The target was an FHA domain-containing protein from Salipaludibacillus.

Target sequence: MGLDMYLIKKDLVEPDQISNEHVVLYWRKANQIHHWFVTNIQEGVDECGMFEVTFQDLTKLYHCCRSVLRQNERAPYLLPTKEGFFFGSTEYDQYFFYEIKRTKVELRNLLATFDFNKEKLYYTSWW

Starting minibinder sequence: MSEKEERSEEFLKEALRIFKKGIDAVNDIEKAKKYLSELSEIFKKAIESGLDDVAAQVAGQMVFIILDVLEELEQQ

The two are predicted to dock like this:
Amino acid sequence: MGLDMYLIKKDLVEPDQISNEHVVLYWRKANQIHHWFVTNIQEGVDECGMFEVTFQDLTKLYHCCRSVLRQNERAPYLLPTKEGFFFGSTEYDQYFFYEIKRTKVELRNLLATFDFNKEKLYYTSWW
Amino acid sequence: MSEKEERSEEFLKEALRIFKKGIDAVNDIEKAKKYLSELSEIFKKAIESGLDDVAAQVAGQMVFIILDVLEELEQQ
């Protein structure tokens, strides 16, 4: 039980048919990252849908992560935690920054390798 | 694979190669400018070739580097 979060590449199949081969990036209970997607991609709607994300969207998230890692005091302003049922801790602690560092690294690799012209990426969450 | 798809893959492969160098060079503005210039040439050639989707991705890569460089300068 808890917040599961995915970036998936889709061959235009139904969302309920997610398999491991389609998962590009996964988070569990990274509520500050989920909050960013809800706010910036999902227009404030926190529902278990599928929302297309672009190179430009992920570039914004990458720079938020980078900024927070360089100046940790910016975390509540750039990547605030979000409370929710089983969303994990809302403390700005070592685990919070670990997830941001992992996200930064994985997004950089994704942006350097994924062909956004051939495939689309979607953010989806399950809670 | 069609001829258009092969050209697109060639442009994207070269653009991704340059992009990787660009994101590794953000704390060296002269190198970043060099790689942005190289991406700009790929962008122009993609436009001339009618490969608008490729051009759009390359433009996004250039914006990524620009924003990363600006943040680096802001932190200095």

All structures and changes in binding were computed rather than measured, reflecting how a predictive model scored each variant.

The first mutant combined Lys20Arg, Val63Ser and Asp68Leu. Binder Lys20 had rested on target Ala112, binder Val63 had no steady partner, and binder Asp68 had touched target His63 and formed a salt bridge with target Arg66. The mutant scored above the starting design, and all three mutations were kept. In a shifted pose, Arg20 hydrogen-bonded to the backbone of target Thr113, Leu68 lay against target Tyr62 and Arg108, and Ser63 remained unengaged. Either new interaction may have helped, but their effects could not be separated.

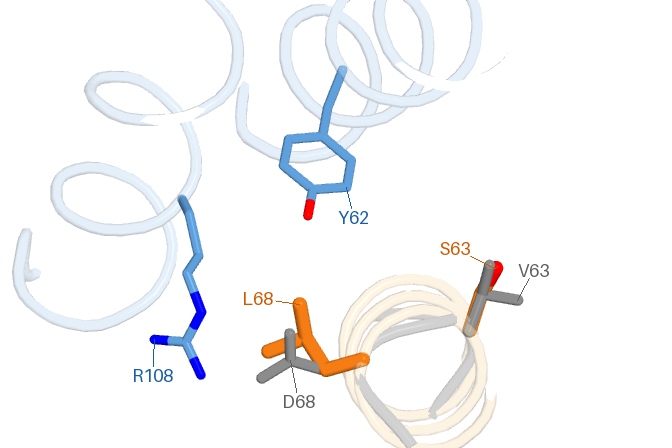
Asp68Leu and Val63Ser with target Tyr62 and Arg108, the old binder overlaid on the new pose (old side chains gray, new orange, target blue). Each close-up shows one of several predicted models, with close polar atoms joined by dashes; the description keeps to bonds found in a majority of the models.

Glu71Gln neutralized a helix 3 residue that had hydrogen-bonded to target Tyr62 and formed salt bridges with target Arg66 and Lys104. It scored below the best design so far. Glutamine made hydrogen bonds to target Tyr62 and Arg66, which suggested that these were no substitute for charge pairing.

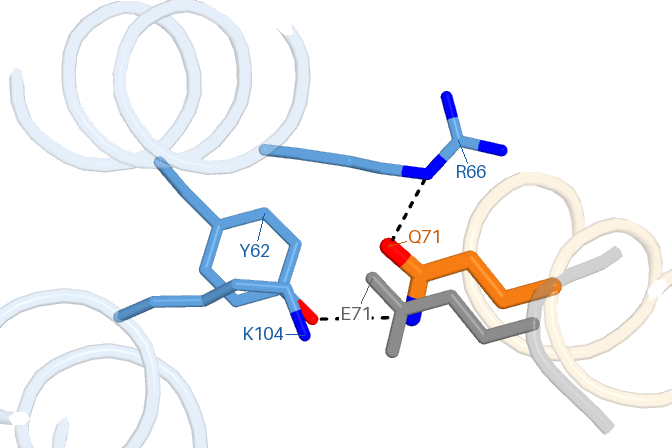
Glu71Gln with target Tyr62, Arg66 and Lys104.

Leu16Arg and Leu68Phe replaced one leucine that grazed target Asp115 and Asn117 and another that met target Tyr62 and Arg108. The pair scored far below the best design so far. The binder could not be placed reliably, leaving no contacts to explain the drop.

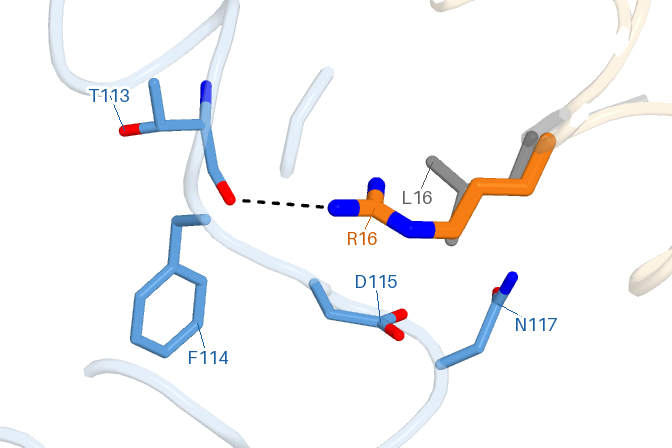
Leu16Arg with target Thr113, Phe114, Asp115 and Asn117.

Glu71Asp shortened the acid facing target Tyr62, Arg66 and Lys104. This mutant scored above the best design so far and replaced it. Aspartate gave up the tyrosine contact but kept both salt bridges, while binder Gln57 gained a hydrogen bond to target Asn117. A negative charge held closer to the helix apparently suited this basic patch.

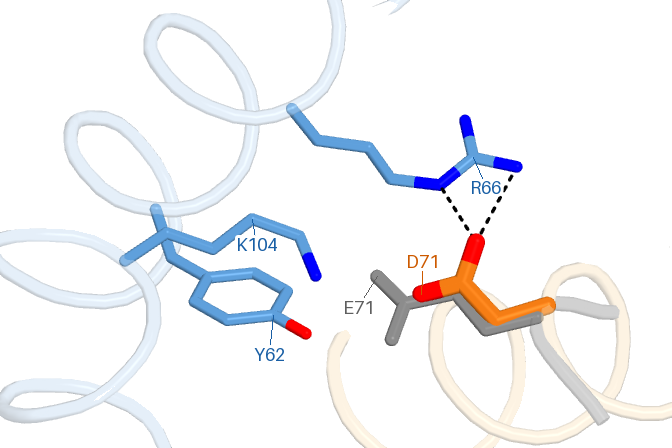
Glu71Asp with target Tyr62, Arg66 and Lys104.

Leu70Phe enlarged a helix 3 side chain that only brushed target Arg66. Its score fell below that of the best design so far. The ring was just as peripheral, and the contacts did not explain the loss.

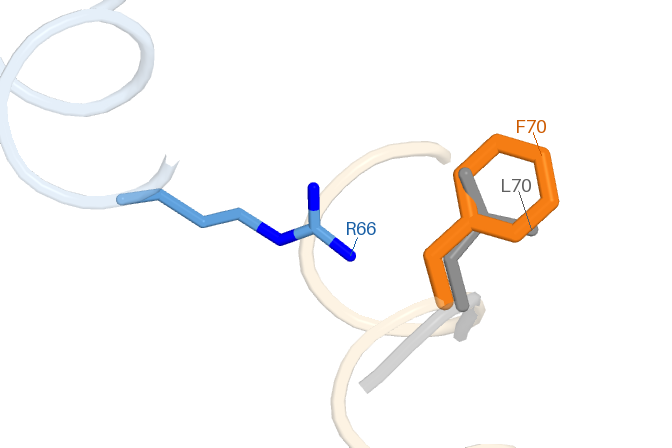
Leu70Phe with target Arg66.

Gly60Ala added a methyl group where helix 3 had scarcely reached target Phe55 and Thr59. Scoring above the best design so far, it was carried forward. Alanine nestled against target Phe55 and Gln56, probably filling a small gap, and may also have steadied the helix.

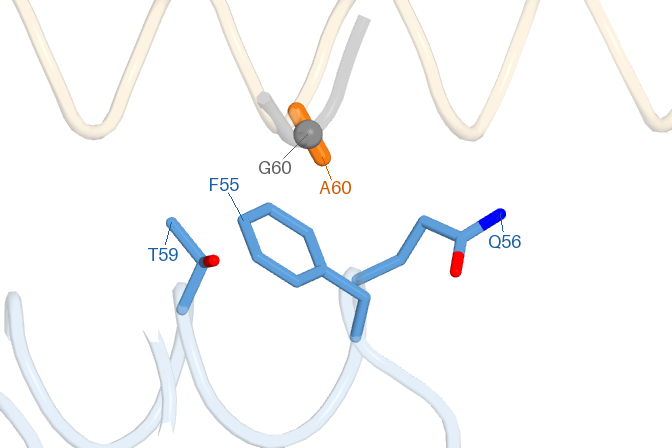
Gly60Ala with target Phe55, Gln56 and Thr59.

Lys13Asp reversed a charge on helix 1, at the fringe of target Asn117. The mutant scored level with the best design so far and was not kept. Aspartate made the same faint contact, so charge seemed to matter little there.

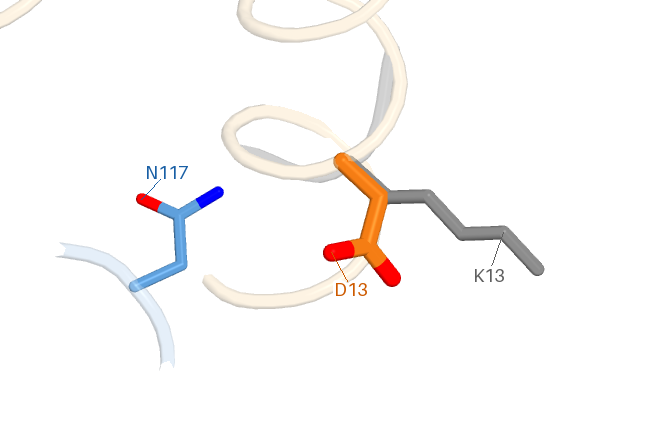
Lys13Asp with target Asn117.

Phe19Glu, Gln57Glu and Leu67Lys came together. The phenylalanine had leaned on target Phe55 and Leu111, the glutamine had hydrogen-bonded to target Asn117, and the leucine had covered target Tyr62, His63 and Arg66. The score was far below that of the best design so far, and no dependable pose emerged. Burying charges in place of nonpolar groups was a plausible cause, though no single mutation could be blamed.

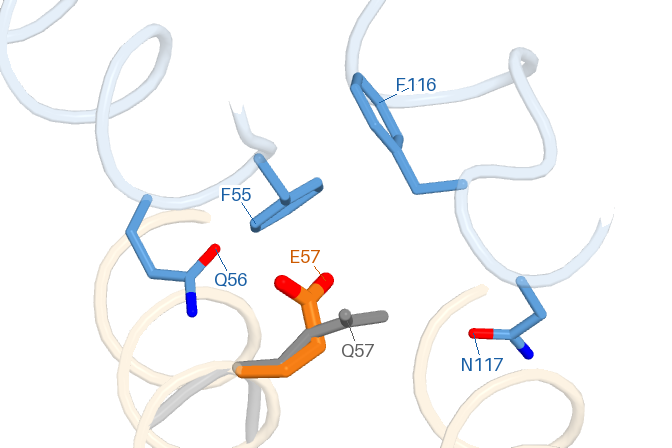
Gln57Glu, overlaid on the earlier design's pose, with target Phe55, Gln56, Phe116 and Asn117.

Another mutant carried Ala56Asn, Phe64Leu and Leu67Gln. The alanine had grazed target Gln56, the phenylalanine had sat among target Phe55, Tyr62, Arg108 and Leu111, and the leucine had met target Tyr62, His63 and Arg66. It scored below the best design so far. Leu64 reached only target Tyr62 and Leu111, Gln67 lost that tyrosine, and binder Asp71 lost its salt bridge to target Lys104. Thinner packing at the center of the interface probably contributed.

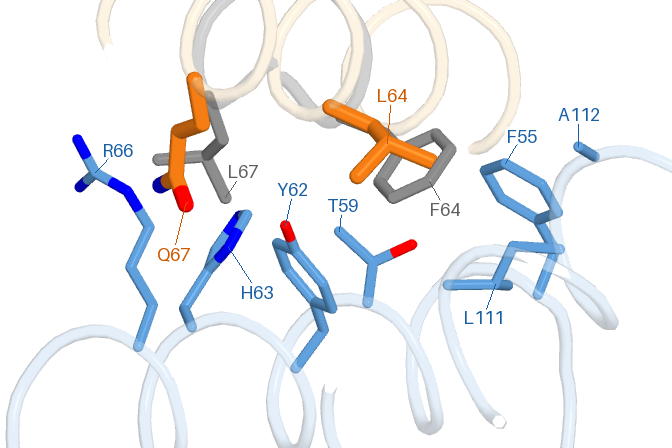
Phe64Leu and Leu67Gln with target Phe55, Thr59, Tyr62, His63, Arg66, Leu111 and Ala112.

Leu70Phe, beside target Arg66, was tried again with binder Ala60 now present. Once more it scored below the best design so far. The ring gained nothing, and binder Leu68 slipped off target Tyr62, hinting that the bulk disturbed nearby packing.

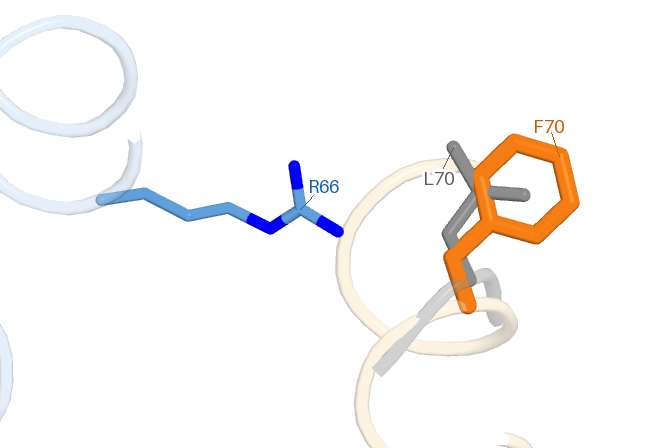
Leu70Phe shown with target Arg66.

Ala56Gln, Phe64Tyr and Glu74Asp changed the alanine near target Gln56, the central phenylalanine, and an acid paired with target Arg66 and Arg70. Together they scored far below the best design so far. Gln56 of the binder stayed marginal, and Asp74 retained only target Arg70. Tyr64 gained target Thr59 but lost target Phe55 and Arg108. A hydroxyl in a largely nonpolar site, the acid's shorter reach, or both could have been responsible.

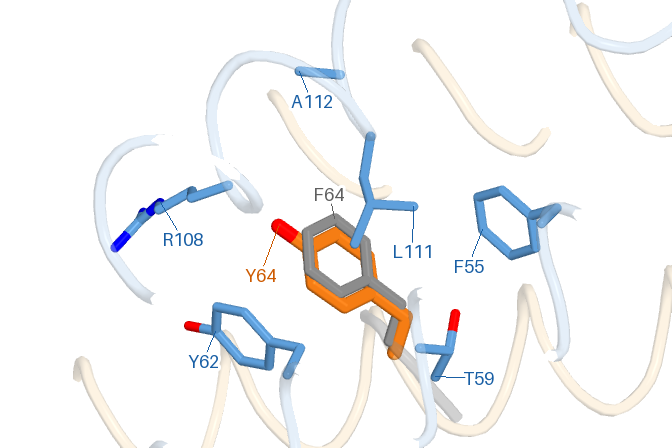
Phe64Tyr with target Phe55, Thr59, Tyr62, Arg108, Leu111 and Ala112.

Gln57Tyr and Leu67Val replaced the glutamine bonded to target Asn117 and the leucine over target Tyr62, His63 and Arg66. The mutant scored above the best design so far, and both mutations were adopted. Tyr57 lay against target Phe55 and Gln56, while Val67 kept the leucine's partners. Binder Ser63 now hydrogen-bonded to target His63, and binder Ala60 and Phe19 reached target Thr59 and Ala112, respectively, although some other contacts lapsed. The smaller valine may have let the helix settle closer while the ring extended the nonpolar contact.

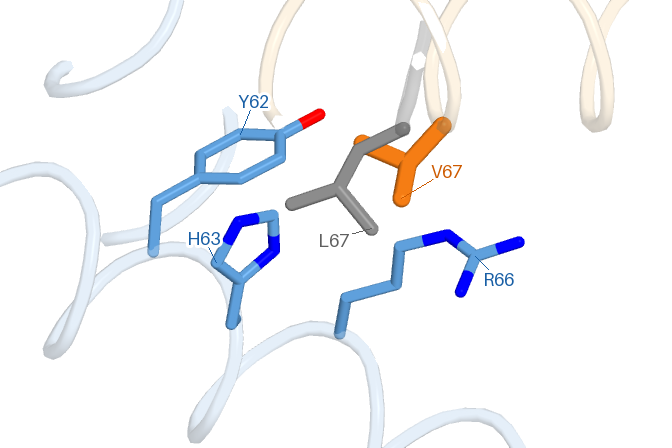
Leu67Val with target Tyr62, His63 and Arg66.

Leu16Phe enlarged the helix 1 residue resting on target Asp115. It scored about the same as the best design so far, and leucine stayed. The ring met the same aspartate. Elsewhere, binder Tyr57 gained a hydrogen bond while binder Leu12 and Arg20 lost theirs, perhaps an even trade.

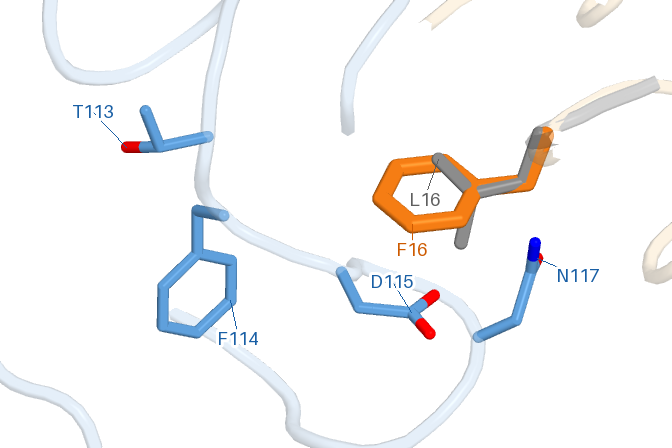
Leu16Phe with target Thr113, Phe114, Asp115 and Asn117.

Tyr57Leu removed the ring lying on target Phe55 and Gln56. The score was on a par with the best design so far, which was retained. Leucine touched both residues, suggesting that neither the ring nor its hydroxyl was essential.

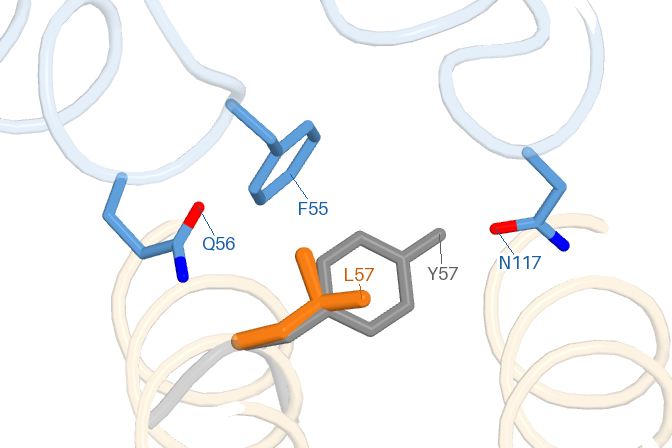
Tyr57Leu with target Phe55, Gln56 and Asn117.

Lys13Arg, Tyr57Phe and Ala60Asp altered the lysine near target Asn117, the tyrosine on target Phe55 and Gln56, and the alanine against those two and target Thr59. This combination scored below the best design so far. Arg13 had no steady partner, Phe57 held only target Phe55, and Asp60 lost target Thr59. Since positions 13 and 57 had tolerated other changes, the charge crowded into position 60 was the likeliest cause, though it was not tested alone.

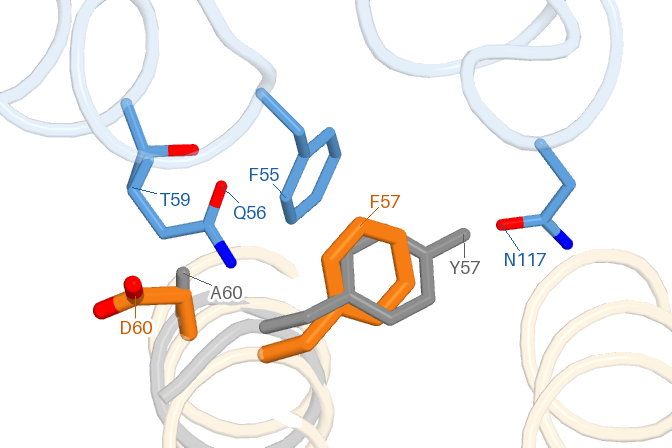
Ala60Asp and Tyr57Phe with target Phe55, Gln56, Thr59 and Asn117.

Phe19Leu trimmed the helix 1 side chain spanning target Phe55, Leu111 and Ala112. It roughly matched the best design so far and was not adopted. Leucine reached only target Phe55, but binder Ile23 took up contact with target Ala112, possibly compensating.

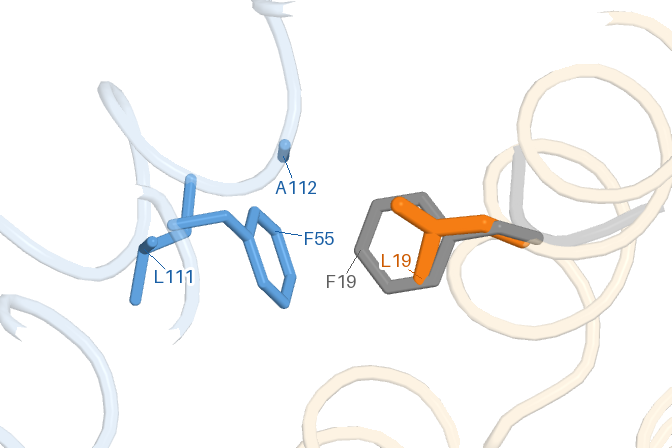
Phe19Leu with target Phe55, Leu111 and Ala112.

Arg20Gln, Leu68Ile and Asp71Phe replaced residues that had engaged the target's Thr113 backbone, Arg108 and Arg66, respectively. The mutant scored far below the best design so far. All three new side chains merely skimmed the target, with the hydrogen bond and salt bridge gone. Losing the acid probably mattered, as Glu71Gln had suggested, but the other mutations may have shared the cost.

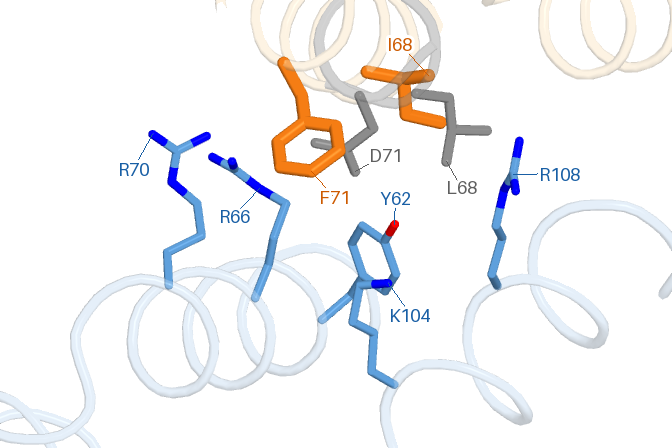
Asp71Phe and Leu68Ile with target Tyr62, Arg66, Arg70, Lys104 and Arg108.

Tyr57Met put a flexible side chain in place of the ring on target Phe55 and Gln56. It scored about even with the best design so far, so tyrosine remained. Methionine kept only target Phe55, and nonpolar contact with that ring appeared to be enough.

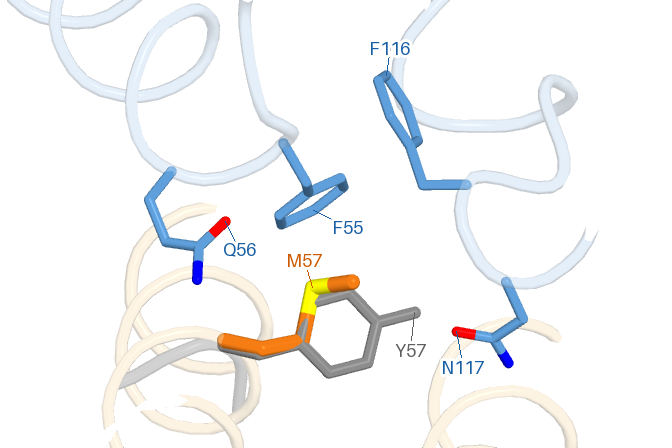
Tyr57Met with target Phe55, Gln56, Phe116 and Asn117.

Val67Ile added one carbon to the residue seated against target Tyr62, His63 and Arg66. The score dropped below that of the best design so far. Isoleucine lost the tyrosine, and binder Phe19 parted from target Ala112. Leucine, of the same size, had reached that tyrosine, so shape probably mattered as well as bulk.

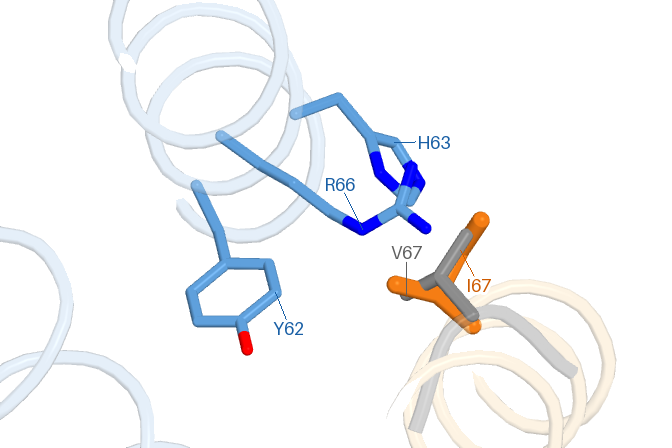
Val67Ile with target Tyr62, His63 and Arg66.

The best design overall carried Lys20Arg, Gln57Tyr, Gly60Ala, Val63Ser, Leu67Val, Asp68Leu and Glu71Asp. It scored far above the starting design, and its interface was predicted with confidence.

Final sequence: MSEKEERSEEFLKEALRIFRKGIDAVNDIEKAKKYLSELSEIFKKAIESGLDDVAAYVAAQMSFIIVLVLDELEQQ

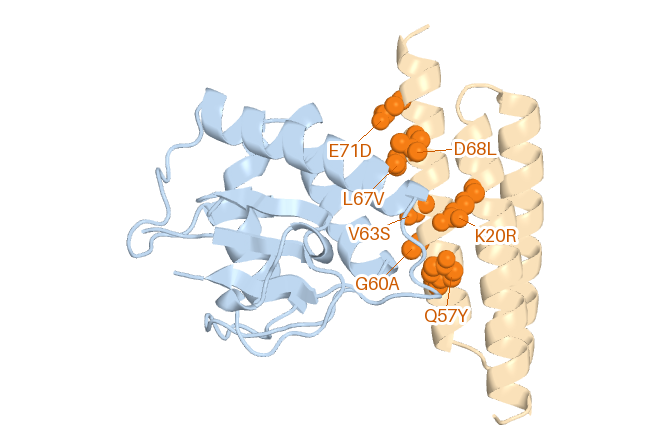
The whole final complex, with the target pale blue, the binder pale orange, and side chains that differ from the start as orange spheres.

The predictions favored a binder whose helix 3 presented a mostly nonpolar face to target Phe55, Tyr62 and Leu111. On that face they preferred a small alanine at 60, phenylalanine at 64, a compact valine at 67 and leucine at 68, although positions 64 and 68 were only changed alongside others. Binder position 57 accepted tyrosine, leucine or methionine. Beside this core, the favored design offered acids to the target's basic patch, with aspartate at 71 meeting target Arg66 and glutamate at 74 meeting target Arg70. Helix 1 added phenylalanine or leucine at 16 and 19, and binder Arg20 and Ser63 supplied hydrogen bonds whose separate value went untested.

The predictions disfavored removing the charge at binder position 71, or placing isoleucine at 67 or phenylalanine at 70. On the less certain evidence of combined mutations, they also argued against charges at 19, 60 and 67, and against leucine or tyrosine at 64.